User: The target is a DUF1488 domain-containing protein from Bradyrhizobium.

Target sequence: MIEFPNHSRSYDQTRRAVRFWGHDSAIEASFFIDEGALKRIQPDARPDESGFLNAFDSNRDAICAAAARIYVRGSRGSYNLVAANF

Starting binder: DEEVEKAIEELISIVERKIYRDLRILDYLQNNPPEAVDFDEVRSMAEDDPEVKDMKNPESAFRYFEEKVKNDLDYLIALLEALRREAAQ

In silico complex, binder last:
């Protein structure tokens, strides 16, 4: 089962998304949630890096639950959460 | 129980090795000008991490490994706490 035991996250300007990580035992899974999804979750989010990071932090549980739903054990690479996942 | 403690200890060892590996990559990236970075060397040190397969930008690579190390350190702390709770039972 994938877990999100930490609060590490960062804004990736190239992808225009917040990166965060999940752990399935020794397997690390990298996730992105794009600005569109963050705006859907929190419509009053400021449209800058700190605003999107704050929106992520304020909605972490819902975002991690969505990430767990799209996670596939054994798949490599990163996962993308978009507005349709919410 | 001893099996749970052993499993946690094995995870801790794996995470520690990943952190040290990635710190060596960060040191390499920090100590070389961007035009001198050899991405075949970075991919080799990263043991074919699929996130680095097509990386060609040293700044993006540094940010990726920096965030990965931060994440793995937080996980290591969580594992150490889990081990101490298990050992106290």
């Amino acid at each position: 089962m994938i877990e999100f035991p930490n609060h590490s996250r960062s804004y990736d300007q190239t992808r225009r998304a917040v990166r965060f990580w999940g752990h399935d035992s020794a397997i690390e899974a990298s996730f992105f949630i794009d600005e569109g999804a963050l705006k859907r979750i929190q419509p009053d989010a400021r449209p800058d890096e700190s605003g999107f990071l704050n929106a992520f932090d304020s909605n972490r549980d819902a975002i991690c639950a969505a990430a767990a739903r799209i996670y596939v054990r054994g798949s490599r690479g990163s996962y993308n959460l978009v507005a349709a996942n919410f | 129980d001893e099996e749970v403690e052993k499993a946690i200890e094995e995870l801790i060892s794996i995470v520690e090795r990943k952190i040290y590996r990635d710190l060596r990559i960060l040191d390499y990236l920090q100590n070389n000008p961007p035009e001198a970075v050899d991405f075949d060397e970075v991919r080799s040190m990263a043991e074919d991490d699929p996130e680095v397969k097509d990386m060609k930008n040293p700044e993006s690579a540094f940010r990726y490994f920096e965030e990965k190390v931060k994440n793995d350190l937080d996980y290591l702390i969580a594992l150490l706490e889990a081990l101490r709770r298990e050992a106290a039972q």

Advisor: Every structure and binding outcome here is a computed prediction, not a measurement.

User: Does L11Q reduce the binder's affinity for the target?

Advisor: Yes, it is predicted to, so the starting design remains the incumbent. Leu11, in the binder's first helix, rests against the target's loop residues Ser25 and Ala26. With glutamine, no reliable complex emerges, which suggests this patch prefers a nonpolar partner.

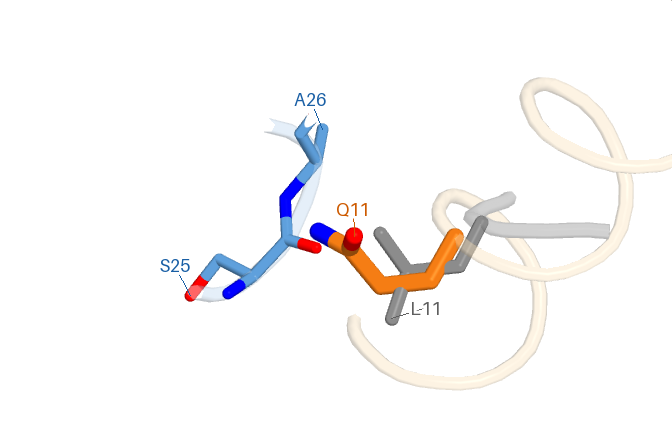
L11Q beside target Ser25 and Ala26, with the old side chain gray, the new one orange and target residues blue. Here and below, any dashes link polar atoms that lie close in one sampled model; some don't hold up in repeat predictions, and the text doesn't count them.

User: Determine whether binding rises after K18R, E67A and D74V together.

Advisor: No, predicted binding falls, and the incumbent stays. In the binder's first helix, Lys18 hydrogen-bonds to the backbone of target Ala26. In its third, Glu67 touches target Ser10, while Asp74 contacts Asn6 and hydrogen-bonds to Ser8. The variant cannot be placed reliably, and no single mutation can be blamed.

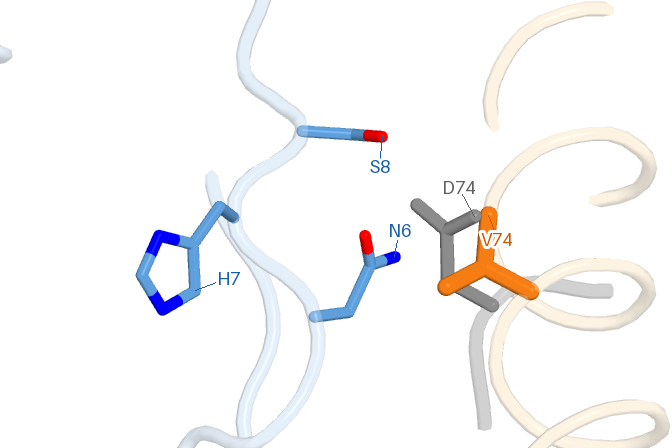
D74V near target Asn6, His7 and Ser8.

User: Evaluate how N71A compares with the incumbent.

Advisor: It probably outperforms it in predicted binding and becomes the new incumbent. Asn71, in the binder's third helix, hydrogen-bonds to target Asn6 and His23 and touches Trp21. Alanine gives up those bonds but nestles against Asn6 and Trp21. Its small size and preference for helices may outweigh the loss.

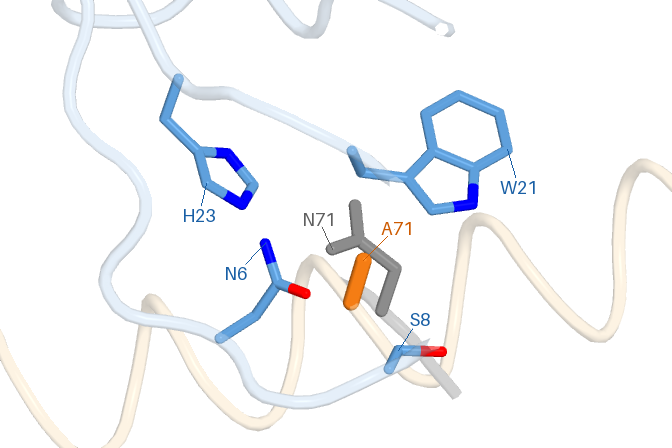
N71A among target Asn6, Ser8, Trp21 and His23.

User: Does E51Q reduce affinity?

Advisor: Yes, predicted affinity drops sharply, so it is set aside. The binder's loop residue Glu51 forms salt bridges with target Arg15 and Arg19 and a hydrogen bond with Ser78. Neutral glutamine manages just a hydrogen bond to Arg19, so the lost charge pairing plausibly hurts in this design.

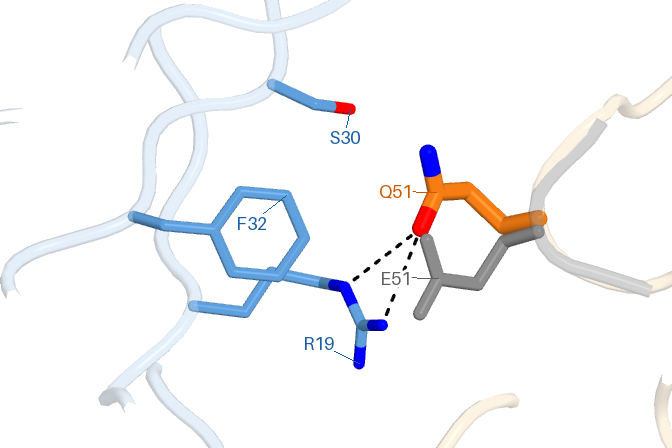
E51Q near target Arg19, Ser30 and Phe32, with the old binder laid onto the new pose.

User: Determine whether binding rises after E67D.

Advisor: No, it falls in the prediction, and Glu67 stays. In the incumbent, that glutamate lies against Ser10 and Trp21 on the target's strands. The shorter aspartate hydrogen-bonds to Ser10 but leaves Trp21, perhaps a poor trade.

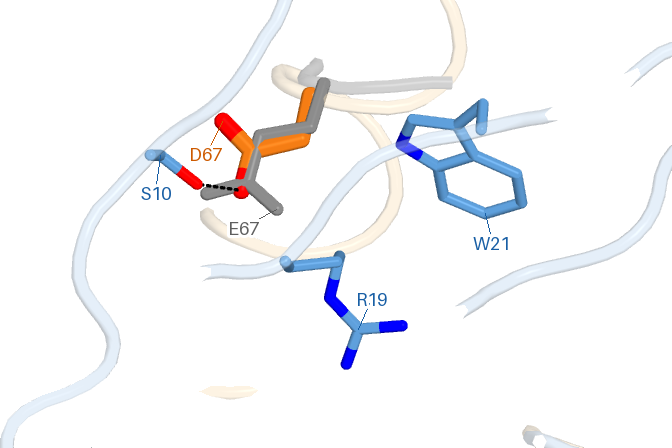
E67D near target Ser10, Arg19 and Trp21.

User: Evaluate how K68E compares with the incumbent.

Advisor: It is predicted to underperform badly and is dropped. Lys68, in the binder's third helix, lies against target Trp21 and forms a salt bridge with Glu28. The variant has no dependable bound structure, possibly because attraction to Glu28 turns into repulsion.

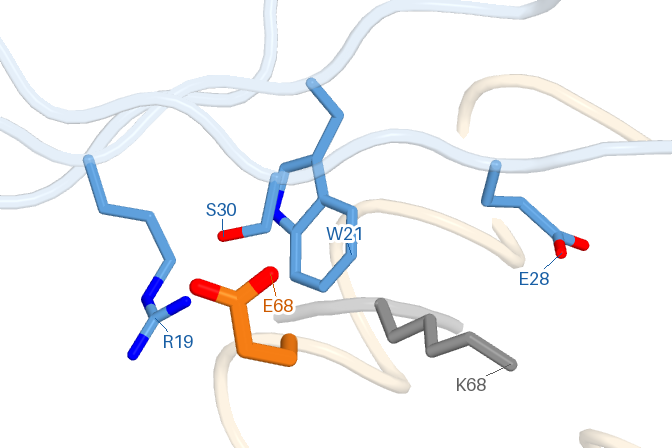
K68E laid onto the earlier pose, near target Trp21 and Glu28.

User: Does Y75R reduce affinity?

Advisor: Yes, predicted affinity is much lower, so Tyr75 stays. This third-helix residue of the binder touches target Pro5, His23 and Ser25 and hydrogen-bonds to the Ser25 backbone. Arginine yields no trustworthy complex. A flexible, charged chain probably cannot replace the ring's flat surface.

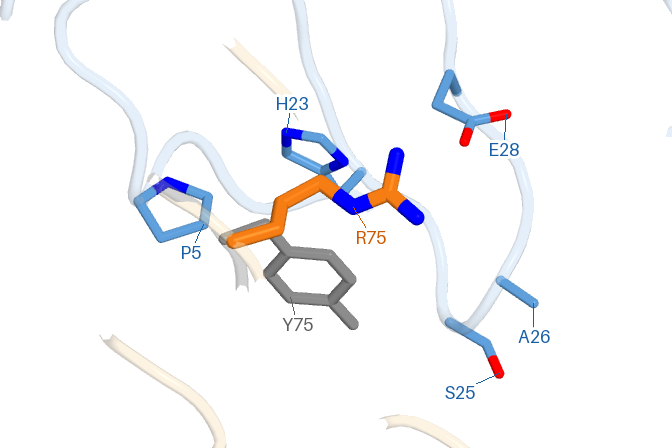
Y75R laid onto the earlier pose, near target Pro5, His23 and Ser25.

User: Determine whether binding rises after R63K, E67A and D74V together.

Advisor: No, predicted binding falls steeply, and none is kept. Arg63, in the binder's third helix, has no stable target contact. Glu67 meets target Ser10 and Trp21, and Asp74 now touches Asn6 and hydrogen-bonds to the His7 backbone. The variant's placement is uncertain, and this round cannot separate the mutations' effects.

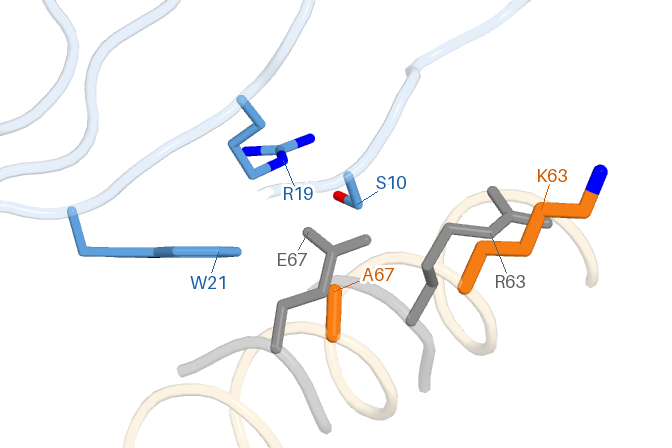
E67A and R63K near target Ser10, Arg19 and Trp21.

User: Evaluate how E67N compares with the incumbent.

Advisor: It probably underperforms in predicted binding, so the incumbent holds. Asparagine keeps glutamate's contact with target Trp21, loses Ser10 and adds a backbone hydrogen bond to Ser8. These contacts do not clearly explain the decline, though asparagine, like aspartate, tends to suit helices poorly.

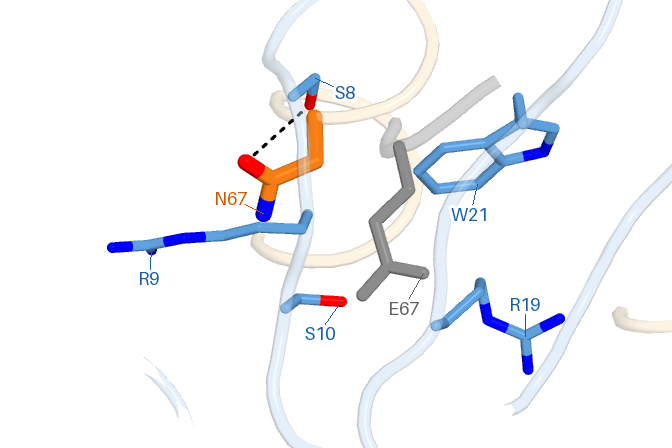
E67N near target Ser8, Ser10 and Trp21.

User: Does D74I reduce affinity?

Advisor: Yes, the predicted loss is large, and Asp74 stays. Isoleucine's side chain cannot reproduce the hydrogen bond to the backbone of target His7, and no credible complex appears. The target's loop around Asn6 seems to favor a polar partner, which also casts suspicion on D74V in the earlier combinations.

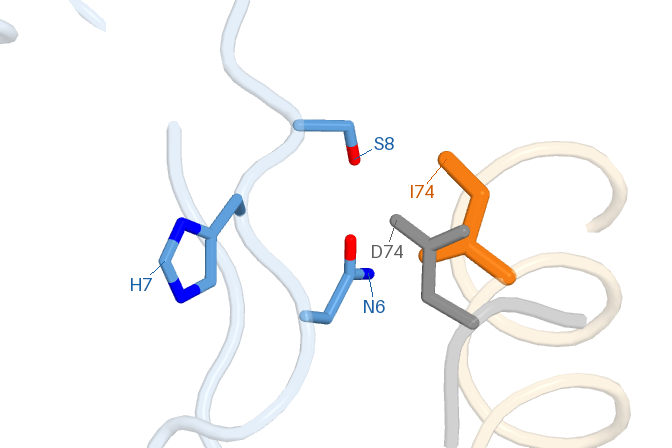
D74I beside target Asn6, His7 and Ser8.

User: Determine whether binding rises after K68I.

Advisor: No, it is predicted to fall heavily, leaving the incumbent unchanged. Isoleucine could in principle cover target Trp21 as lysine does, but it cannot pair with Glu28, and the binder finds no reliable position. Together with K68E, this suggests that lysine's positive charge or long reach matters.

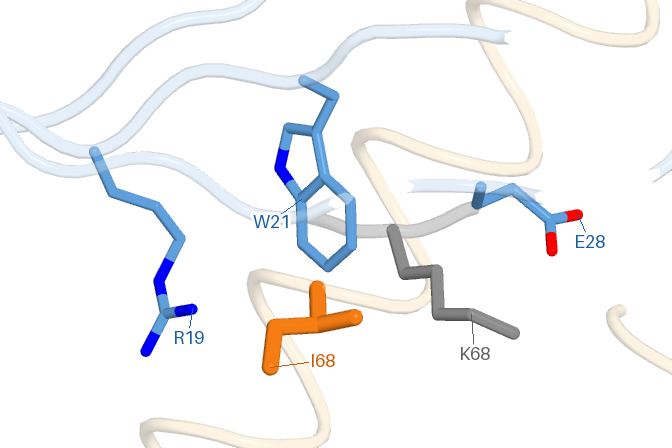
K68I laid onto the earlier pose, near target Arg19, Trp21 and Glu28.

User: Evaluate how E67A alone compares with the incumbent.

Advisor: It probably outperforms it in predicted binding and is carried forward alongside N71A. Alanine loses glutamate's contact with target Ser10, still touches Trp21 and gains a backbone hydrogen bond to Ser8. Asparagine makes the same contacts yet fares worse, so the advantage may lie in alanine's small size and helix preference. The earlier combinations containing E67A probably suffer from their other mutations.

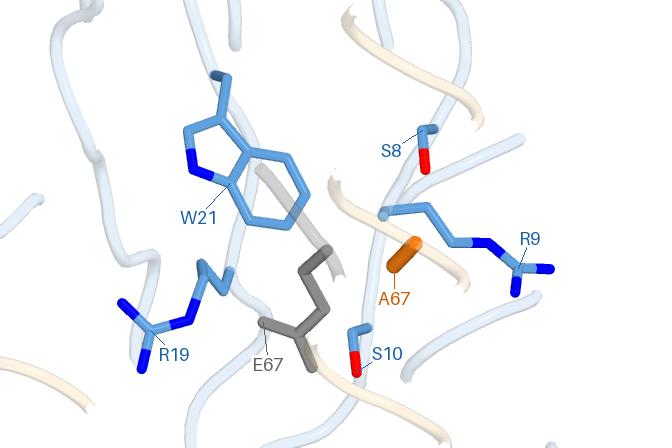
E67A near target Ser8, Ser10 and Trp21.

User: Does L11N reduce affinity?

Advisor: Yes, predicted affinity is far lower, so Leu11 stays. Asparagine only grazes target Ser25 and Ala26, where leucine sits snugly. Binder Lys18 also trades its hydrogen bond to the Ala26 backbone for a salt bridge with target Glu28. As with glutamine, a polar side chain seems a poor substitute here.

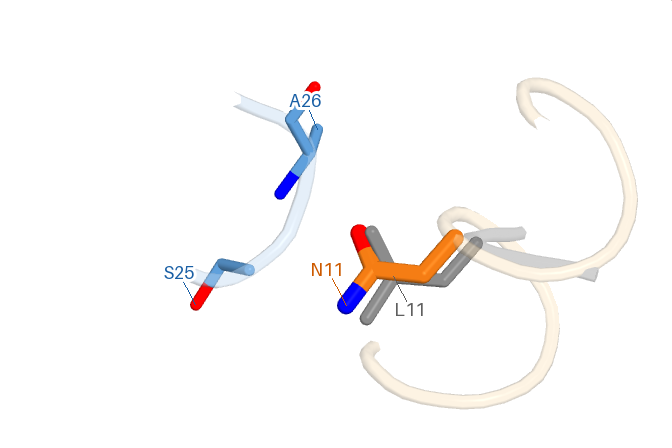
L11N beside target Ser25 and Ala26.

User: Determine whether binding rises after K18R, K70E and D74V together.

Advisor: No, predicted binding falls a long way, and the incumbent stands. Binder Lys18 and Asp74 hydrogen-bond to the target's backbone at Ala26 and His7 respectively, while Lys70, in the third helix, just brushes Ser8. No dependable complex remains. Every combination containing D74V so far fares worse, though none isolates it.

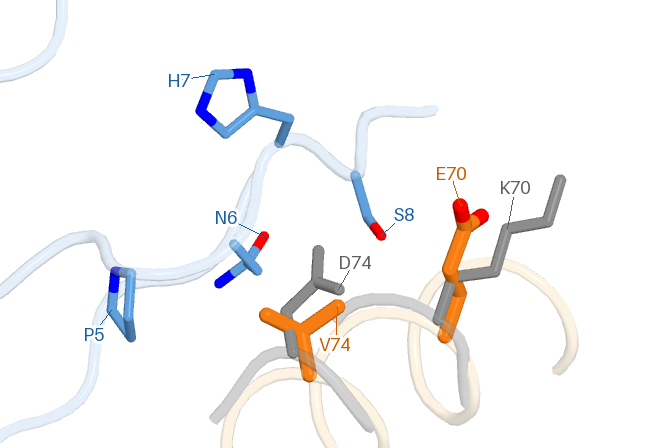
D74V and K70E near target Pro5, Asn6, His7 and Ser8.

User: Evaluate how E51Q compares with the incumbent now that it carries E67A.

Advisor: It is again predicted to underperform by a wide margin and is not kept. Glutamine hydrogen-bonds to target Arg19, touches Ser30 and removes a like-charge encounter with Asp12, but forfeits the salt bridges to Arg15 and Arg19. Binder Lys18 and Asp74 also lose their hydrogen bonds to the target's backbone, so the cost may spread across the interface.

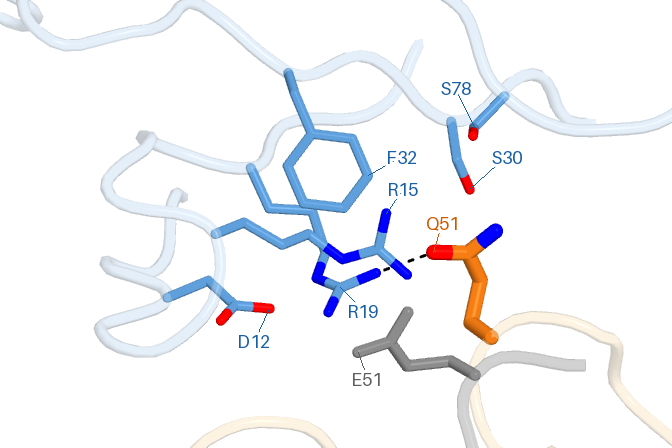
E51Q near target Asp12, Arg15, Arg19 and Ser30.

User: Do A7E, E51Q and D72Q together reduce affinity?

Advisor: No, they raise predicted affinity, and this variant becomes the incumbent. Position 7, in the binder's first helix, has no lasting target contact before or after. Gln51 again exchanges the salt bridges for a hydrogen bond to target Arg19 and contact with Ser30. In the third helix, Asp72 sits close to the similarly charged target Glu28, whereas Gln72 hydrogen-bonds to it. Binder Lys70 also settles against target Ser8.

Relieving the repulsion at Glu28 is a plausible reason for the gain, but neither D72Q nor A7E is tested alone. E51Q's cost evidently depends on its company.

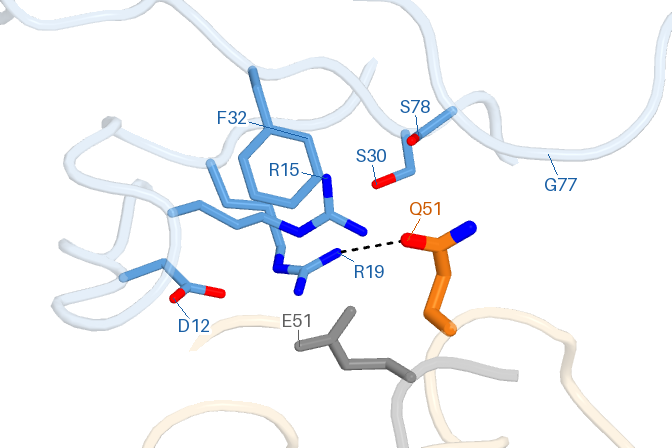
E51Q near target Asp12, Arg15, Arg19 and Ser30.

User: Which design is best overall, and what does this target want?

Advisor: The best carries A7E, E51Q, E67A, N71A and D72Q. It is predicted to bind far better than the starting design, with a confidently modelled interface.

Final binder: DEEVEKEIEELISIVERKIYRDLRILDYLQNNPPEAVDFDEVRSMAEDDPQVKDMKNPESAFRYFEAKVKAQLDYLIALLEALRREAAQ

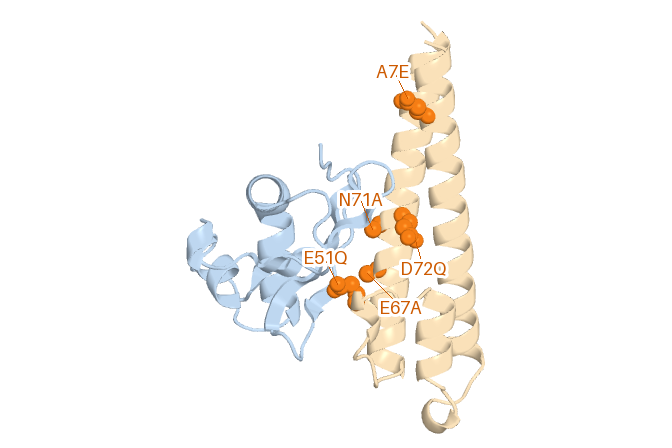
The final complex, with the target pale blue, the binder pale orange and side chains that differ from the start as orange spheres.

The predictions favor a third helix that surrounds target Trp21 with small alanines at 67 and 71, Tyr64's ring and Lys68's long chain. Near target Glu28, they favor positive Lys68 and Lys18, and possibly a neutral hydrogen-bonding residue at 72. The binder's aromatic Tyr75 covers target Pro5 and His23, its polar Asp74 meets the His7 backbone, and its nonpolar Leu11 rests on Ser25 and Ala26. Facing target Arg19, position 51 prefers glutamate unless A7E and D72Q accompany the glutamine.

They disfavor polar amides at 11, aspartate or asparagine at 67, glutamate or isoleucine at 68, branched hydrophobic side chains at 74 and arginine at 75.